Q: What is the target here, and what are the two starting sequences?

A: The target is the heat shock protein Hsp20 from Halobacillus, a member of the small heat shock protein family; the sequence shown may be one domain of it. The binder is a 68-residue minibinder. Structures and binding effects alike are computed estimates here, and only experiments could confirm them.
Target: MSVMSQQDEQFPKLLNDAFHKIVRSMDSYFSQSIKQLGDFLHEHTFPVSLQEINNEVIIQAQLPEADRSQIEVEIIGNHIRIAVQHTEVTEMRSDQHHQYHRQQTRQVMERTVTLPFTISEKDTLAHFENGILTIKTPKRYPNSGYIDIK
Starting binder: SDDEEIDGLSPDEMFDFLARRTRRKLRTAARLIRRYLGGEEADRLIRFANAPLQRLYRRSARRLRRAL

Modelled complex:
Amino acid sequence: MSVMSQQDEQFPKLLNDAFHKIVRSMDSYFSQSIKQLGDFLHEHTFPVSLQEINNEVIIQAQLPEADRSQIEVEIIGNHIRIAVQHTEVTEMRSDQHHQYHRQQTRQVMERTVTLPFTISEKDTLAHFENGILTIKTPKRYPNSGYIDIK
Amino acid sequence: SDDEEIDGLSPDEMFDFLARRTRRKLRTAARLIRRYLGGEEADRLIRFANAPLQRLYRRSARRLRRAL
Repeated sequence: MSVMSQQDEQFPKLLNDAFHKIVRSMDSYFSQSIKQLGDFLHEHTFPVSLQEINNEVIIQAQLPEADRSQIEVEIIGNHIRIAVQHTEVTEMRSDQHHQYHRQQTRQVMERTVTLPFTISEKDTLAHFENGILTIKTPKRYPNSGYIDIK
Repeated sequence: SDDEEIDGLSPDEMFDFLARRTRRKLRTAARLIRRYLGGEEADRLIRFANAPLQRLYRRSARRLRRAL
């Protein structure tokens, strides 16, 4: 078998080409779906991340369109509630009266972060800079101790 | 790298590659959901999506083996 037909070499190439198309289609589909999901989530909420570093929990909320005055942080036991007030402004003009009309509607977006320990308000620090809210709180462990046997 | 070599793979290697790549994509989606909605929702996504994909890959592998 010193000479192979052209058809024998085309089948492996066709299979490989089909596989490449499948991989590219899968990547394109996921990228588009991830973008659509991200756009939807961004419209209705805001991203929050949580890290544990050096016996601290660090929570970061990305709020690039908010002012510090629009943000509330509340500690409730082992929960941290982050609330952001969003004011929608609708401008309407009356050319007949040369007036501007503004209408405000307040909406609140919120996230609640739950930790596996009761949070110390006294030892919790919050900072808002460059559109990022950073909350740092020390990790706490349940109290423990030996009990007398009577 | 982003561009793994995918030339010359056997059918079994092709399915393994797709399974691995799909899990990577799901982890990317789960990270996004974790950031915006929380860890419980991200875990729910992984559990919900993983079973149908495993079934699909097993069925595809079975069909391919029968054809050979």

Q: What does the site look like, and how does the starting binder meet it?

A: Most of the site is helical and rich in nonpolar side chains: the target's Phe19, Ile22, Val23, Met26, Phe30, Leu37 and Leu41. Asn16, His20 and Asp27 add polar or charged spots, and Thr45 to Val48, with Arg111, form one edge. The binder lays its first helix and the loop before it across this surface. Its Met14, Phe17 and Leu18 meet the nonpolar patch, Arg21 and Lys25 pair with the target's Asp27, and Arg35 and Tyr36 reach the Pro47 edge.

Q: Start with Phe17 to Leu, in the first helix. Phe17 packs against the target's Phe19 and Val23. Does a smaller nonpolar side chain serve?

A: This design is predicted to bind more weakly than the parent, which stays as it is. The model no longer settles on a dependable placement, so no new contacts can be read. Leu is nonpolar too, but it lacks the aromatic ring, which may matter beside Phe19.

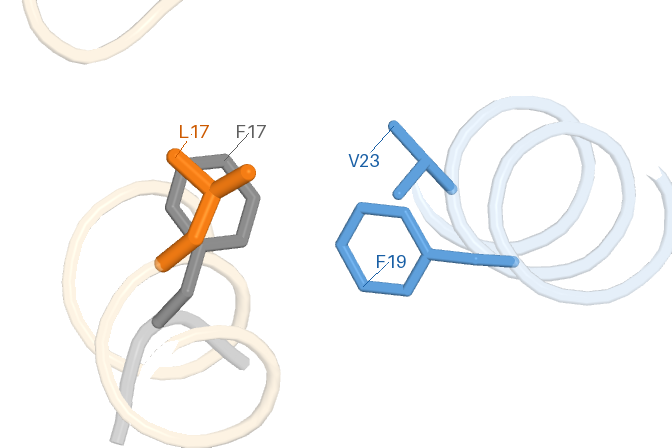
Phe17 to Leu in close-up, with the target's Phe19 and Val23. Throughout, dashed lines are the polar contacts of just the one model drawn; the discussion ignores those that don't recur across predictions.

Q: Next, one helical turn's neighbour: Leu18 to Asp. Leu18 sits against the target's Phe19, Ile22 and Met26.

A: The substitution is expected to hurt badly, and the parent is kept. The predicted complex loses its definition. A likely reason is that a negative charge replaces a nonpolar side chain facing three nonpolar ones.

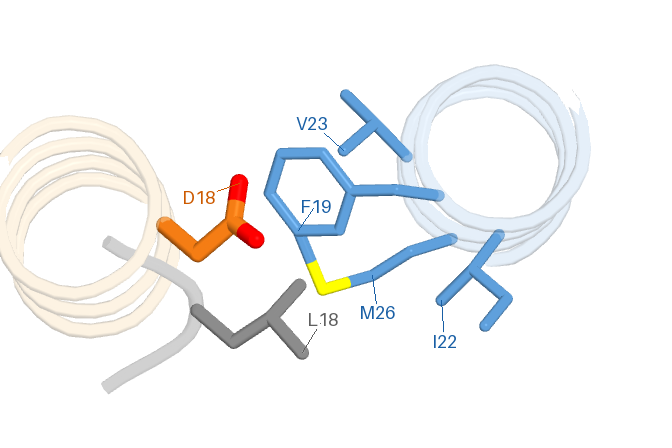
Leu18 to Asp, laid onto the earlier design's pose, with the target's Phe19, Ile22, Val23 and Met26.

Q: What about Met14 to Ser, earlier in the same helix? Met14 touches the target's Leu15 and Phe19.

A: Predicted affinity is far lower, so Met14 remains in the parent. The binder's placement becomes uncertain. Ser is small and polar, and probably cannot replace the nonpolar contact Met makes.

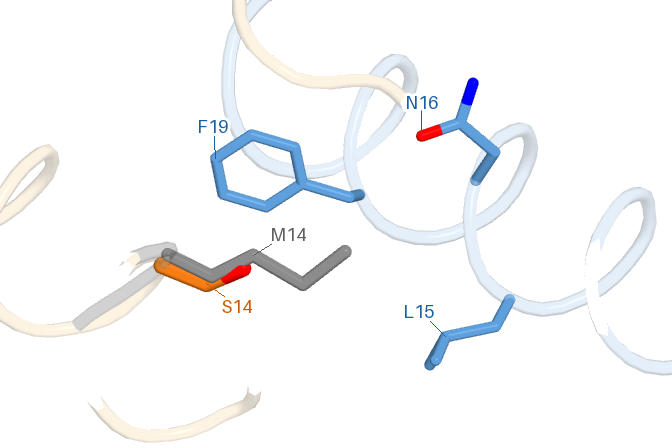
Met14 to Ser, laid onto the earlier design's pose, with the target's Leu15, Asn16 and Phe19.

Q: Then try Met14 to Ile, which keeps the position nonpolar beside Leu15 and Phe19.

A: It too is a much poorer predicted binder, and the parent is unchanged. Again the model gives no trustworthy arrangement. Being nonpolar is evidently not enough here; the different shape of Ile may be at fault, though the contacts cannot show it.

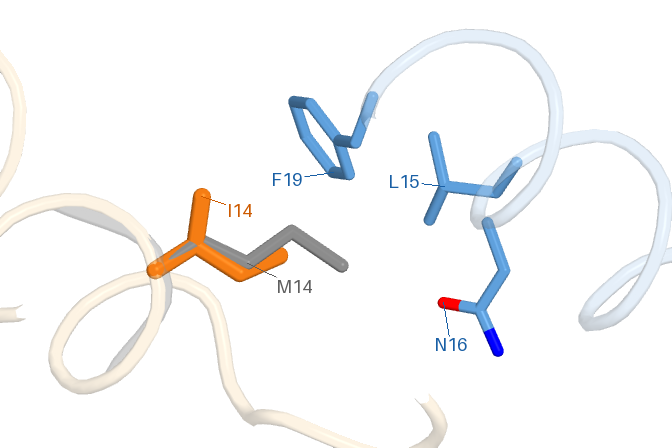
Met14 to Ile in close-up, with the target's Leu15, Asn16 and Phe19.

Q: Now two substitutions at once: Leu18 to Met and Lys25 to Tyr. Leu18 has the contacts already described, while Lys25 forms a salt bridge with the target's Asp27 and packs on Phe30.

A: This pair is predicted to strengthen binding, and both changes enter the parent. Met18 keeps all three of Leu18's contacts. Tyr25 packs on the target's Met26, Asp27 and Phe30, and hydrogen-bonds to both Asp27 and its backbone. The ring and hydroxyl of Tyr may suit this mixed spot, but the pair alone cannot say which change matters.

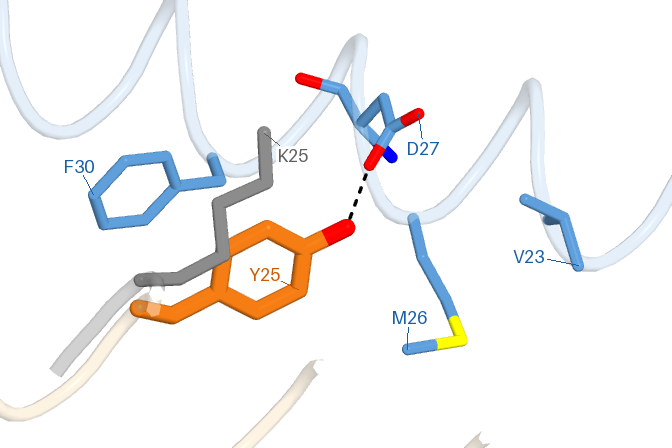
Lys25 to Tyr in close-up, with the target's Val23, Met26, Asp27 and Phe30.

Q: Another pair: Leu9 to Phe, in the loop before the helix, and Thr22 to Asp, within it. Leu9 packs on the target's Phe19; Thr22 only grazes Met26.

A: Together they are expected to hurt binding severely, and neither is carried forward. The interface is no longer confidently placed. A charge near Met26 or a bulkier ring near Phe19 could be responsible; the two effects cannot be separated.

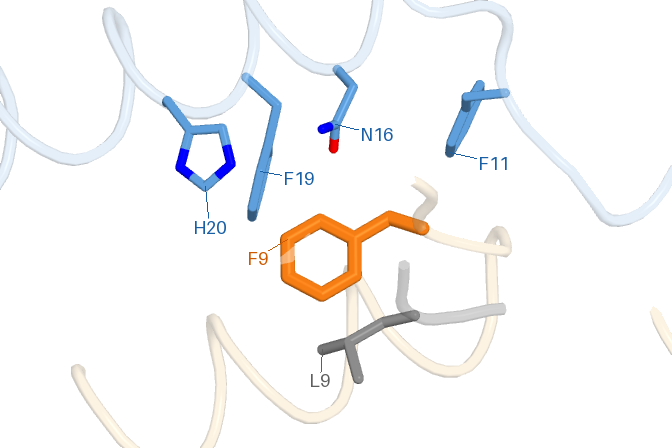
Leu9 to Phe in close-up, with the target's Phe11, Asn16, Phe19 and His20.

Q: With Tyr25 kept, what does Met18 to Leu do? Met18 touches the target's Phe19, Ile22 and Met26.

A: The design is a better predicted binder, and Leu18 returns to the parent. It makes the same three contacts, so the gain may lie elsewhere: in the second helix, Leu53 now packs on the target's Phe30, and Leu56 on Met26 and Tyr29. The parent now differs from the starting design only by Tyr25, so that substitution is predicted to help on its own.

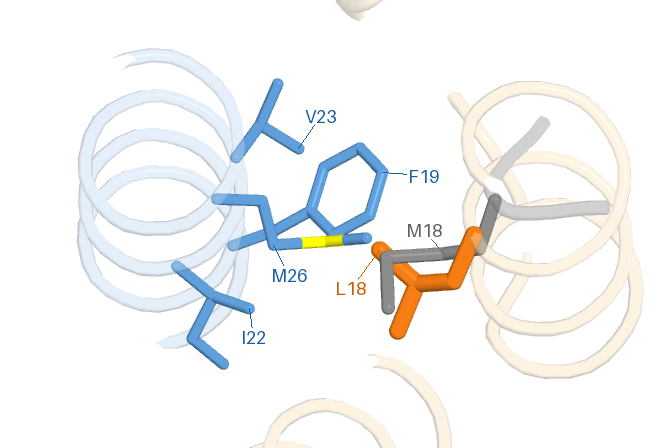
Met18 to Leu in close-up, with the target's Phe19, Ile22, Val23 and Met26.

Q: Consider Leu18 to Asn together with Leu56 to Phe. Leu18 still has its three nonpolar partners, and Leu56 packs on the target's Met26 and Tyr29.

A: Predicted affinity drops steeply, and the parent keeps both Leu residues. No reliable complex emerges. Polar Asn fits poorly with nonpolar surroundings, which may contribute, but the share due to Phe56 is unknown.

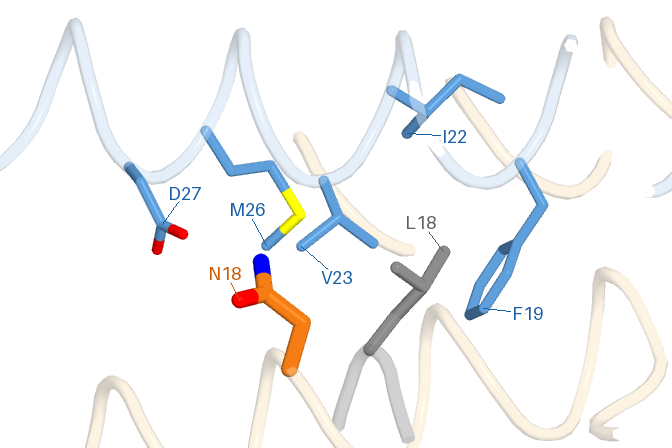
Leu18 to Asn, laid onto the earlier design's pose, with the target's Phe19, Ile22, Val23, Met26 and Asp27.

Q: Moving to the end of the first helix, how about Arg35 to Pro? In the parent, Arg35 contacts the target through its backbone, with hydrogen bonds to the backbone of Val48 and to Arg111.

A: This one is predicted to bind more tightly, and Pro35 joins Tyr25 in the parent. Both backbone hydrogen bonds remain, and Pro35 also packs on the target's Pro47. Nearby, Leu32 gains Gly38 and the backbone of Leu37 gains a hydrogen bond to Arg111, while Tyr36 loses His42 and Leu37 loses Leu41. A compact nonpolar residue beside Pro47 may be part of the benefit.

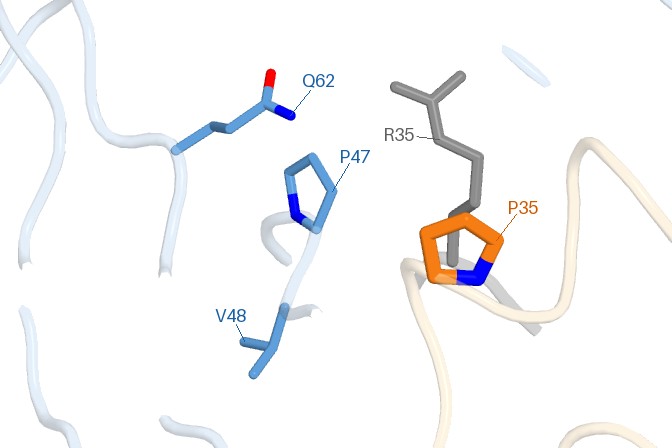
Arg35 to Pro in close-up, with the target's Pro47, Val48 and Gln62.

Q: If a compact nonpolar residue is useful there, would Pro35 to Val do as well? Pro35 has the Pro47 contact and the two backbone hydrogen bonds.

A: Val is predicted to weaken binding, so Pro35 stays. It keeps Pro47 and the Val48 hydrogen bond but loses the one to Arg111, as does Leu37; Leu32 also loses Gly38, though Tyr36 regains His42. Being nonpolar is thus not sufficient, and the lost hydrogen bonds may account for the difference.

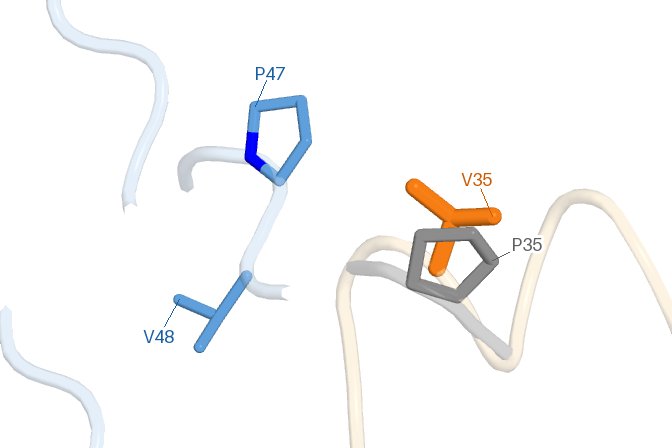
Pro35 to Val in close-up, with the target's Pro47 and Val48.

Q: Next comes Leu18 to Lys with Arg63 to Gln. Leu18 now packs on the target's Phe19 and Met26, while Arg63, in the second helix, packs on Ile22 and hydrogen-bonds to Ser25.

A: The pair is expected to hurt a great deal, and the parent is retained. The predicted binding arrangement falls apart. A positive charge in a nonpolar spot is a plausible cause, but Arg63 is altered too, so the blame stays shared.

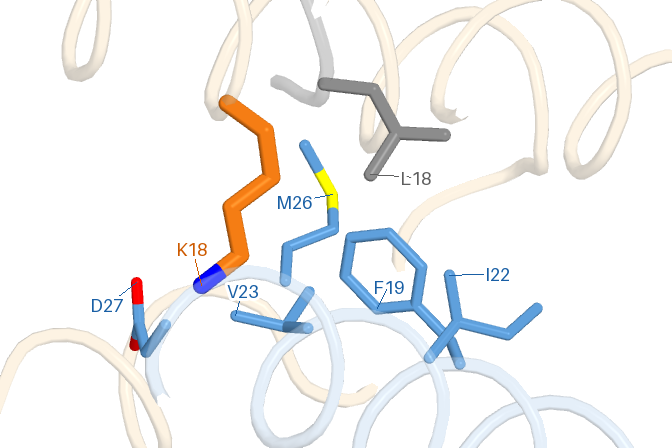
Leu18 to Lys, laid onto the earlier design's pose, with the target's Phe19, Ile22, Val23, Met26 and Asp27.

Q: And Leu53 to Val, also in the second helix? Leu53 packs on the target's Phe30.

A: It is a poorer predicted binder, and Leu53 is kept. Val53 has no lasting contact with the target. Its shorter side chain may simply not reach Phe30.

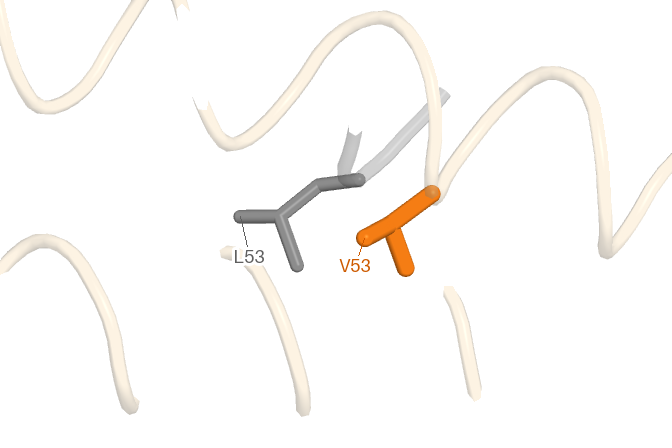
Leu53 to Val, with the old binder laid onto the new pose; no target residue is close enough to be drawn.

Q: Back to position 17, this time Phe17 to Tyr. Phe17 still packs on the target's Phe19 and Val23.

A: Predicted affinity is essentially unchanged, and the parent keeps Phe. Tyr17 holds both contacts, which fits the idea that an aromatic ring is what this position needs.

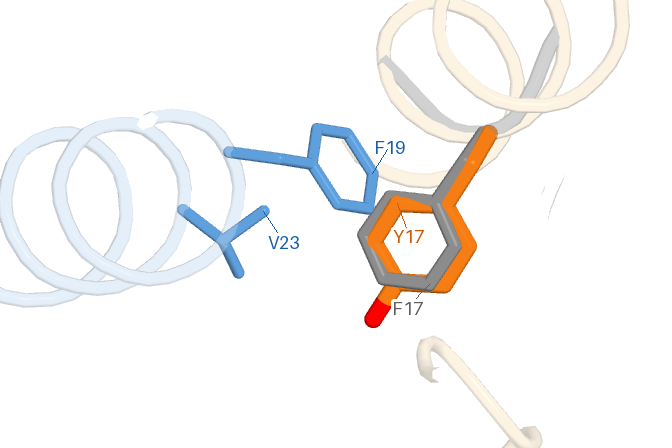
Phe17 to Tyr in close-up, with the target's Phe19 and Val23.

Q: Does Asp7 to Leu, in the loop before the helix, add useful nonpolar contact? Asp7 hydrogen-bonds to the target's His20.

A: The substitution is predicted to weaken binding, so Asp7 stays. Leu7 packs on the target's Asn16 instead, and Tyr25 loses its hydrogen bond to the backbone of Asp27. The nonpolar Leu side chain cannot replace the hydrogen bond to His20, a likely part of the cost.

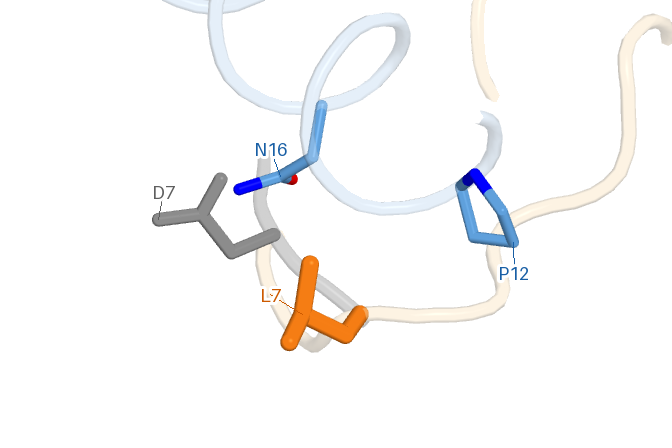
Asp7 to Leu, with the old binder laid onto the new pose, and the target's Pro12 and Asn16.

Q: What of Leu18 to Ile, which keeps a nonpolar side chain against the target's Phe19 and Met26?

A: The two are predicted to bind about equally well, and Leu18 remains. Ile18 keeps both contacts, and Arg21 also packs on Met26. Similar size and polarity probably explain the tie.

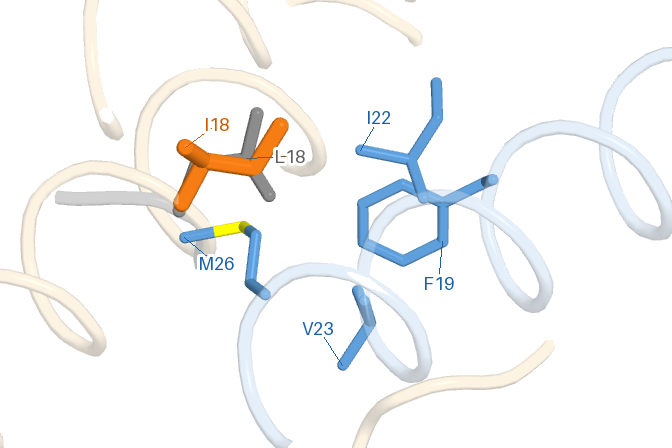
Leu18 to Ile in close-up, with the target's Phe19, Ile22, Val23 and Met26.

Q: And Arg21 to Ala, in the middle of the first helix? Arg21 forms a salt bridge with the target's Asp27.

A: Binding is predicted to be far weaker, and the parent keeps Arg21. Ala21 makes no steady contact. Tyr25 loses its hydrogen bond to the backbone of Asp27, while a few contacts appear elsewhere, such as Leu64 on the target's Leu15. Losing the charge that pairs with Asp27 is the likeliest reason.

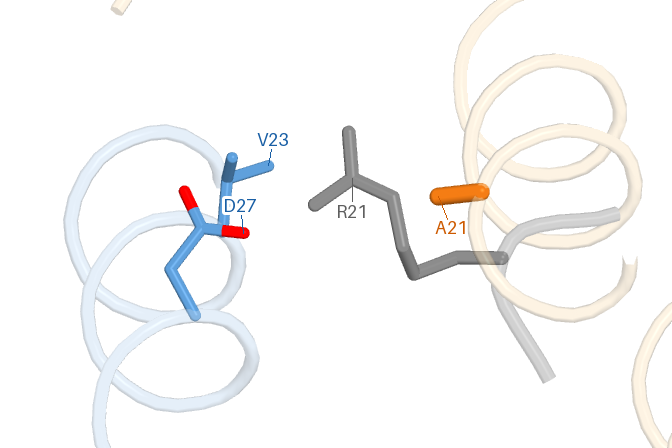
Arg21 to Ala in close-up, with the target's Val23 and Asp27.

Q: Which design comes out on top?

A: The parent carrying Lys25 to Tyr and Arg35 to Pro, which is predicted to bind far more tightly than the starting design.
Final binder: SDDEEIDGLSPDEMFDFLARRTRRYLRTAARLIRPYLGGEEADRLIRFANAPLQRLYRRSARRLRRAL

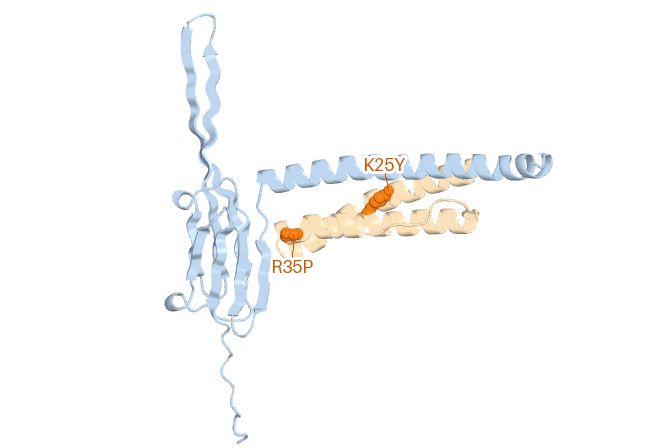
The whole final complex, with the target in pale blue, the binder in pale orange, and the side chains that differ from the start as orange spheres.

Q: So what does this target want from a binder?

A: The predictions favor a nonpolar first helix against the target's Phe19 and Met26. Position 18 accepts Leu or Ile about equally, with Met somewhat behind; Asp is strongly disfavored, and Asn and Lys fare badly too, though only in pairs. Position 17 favors an aromatic ring, Phe or Tyr, over Leu. Position 14 favors Met over both Ser and Ile, so shape may count there as well as polarity.

Around the target's Asp27, the predictions favor Arg at 21 for its charge and Tyr at 25 for ring contacts plus hydrogen bonds. Asp at 7 suits His20 better than Leu does. At 35, Pro is preferred to Arg and Val, beside Pro47 and with backbone hydrogen bonds to Val48 and Arg111. In the second helix, Leu53 is favored over the shorter Val for reaching Phe30.

What to avoid, then, is charge in the nonpolar patch, loss of the partner for Asp27, and the assumption that any nonpolar residue will do. Leu9, Thr22, Leu56 and Arg63 were changed only in pairs, so their separate roles remain open.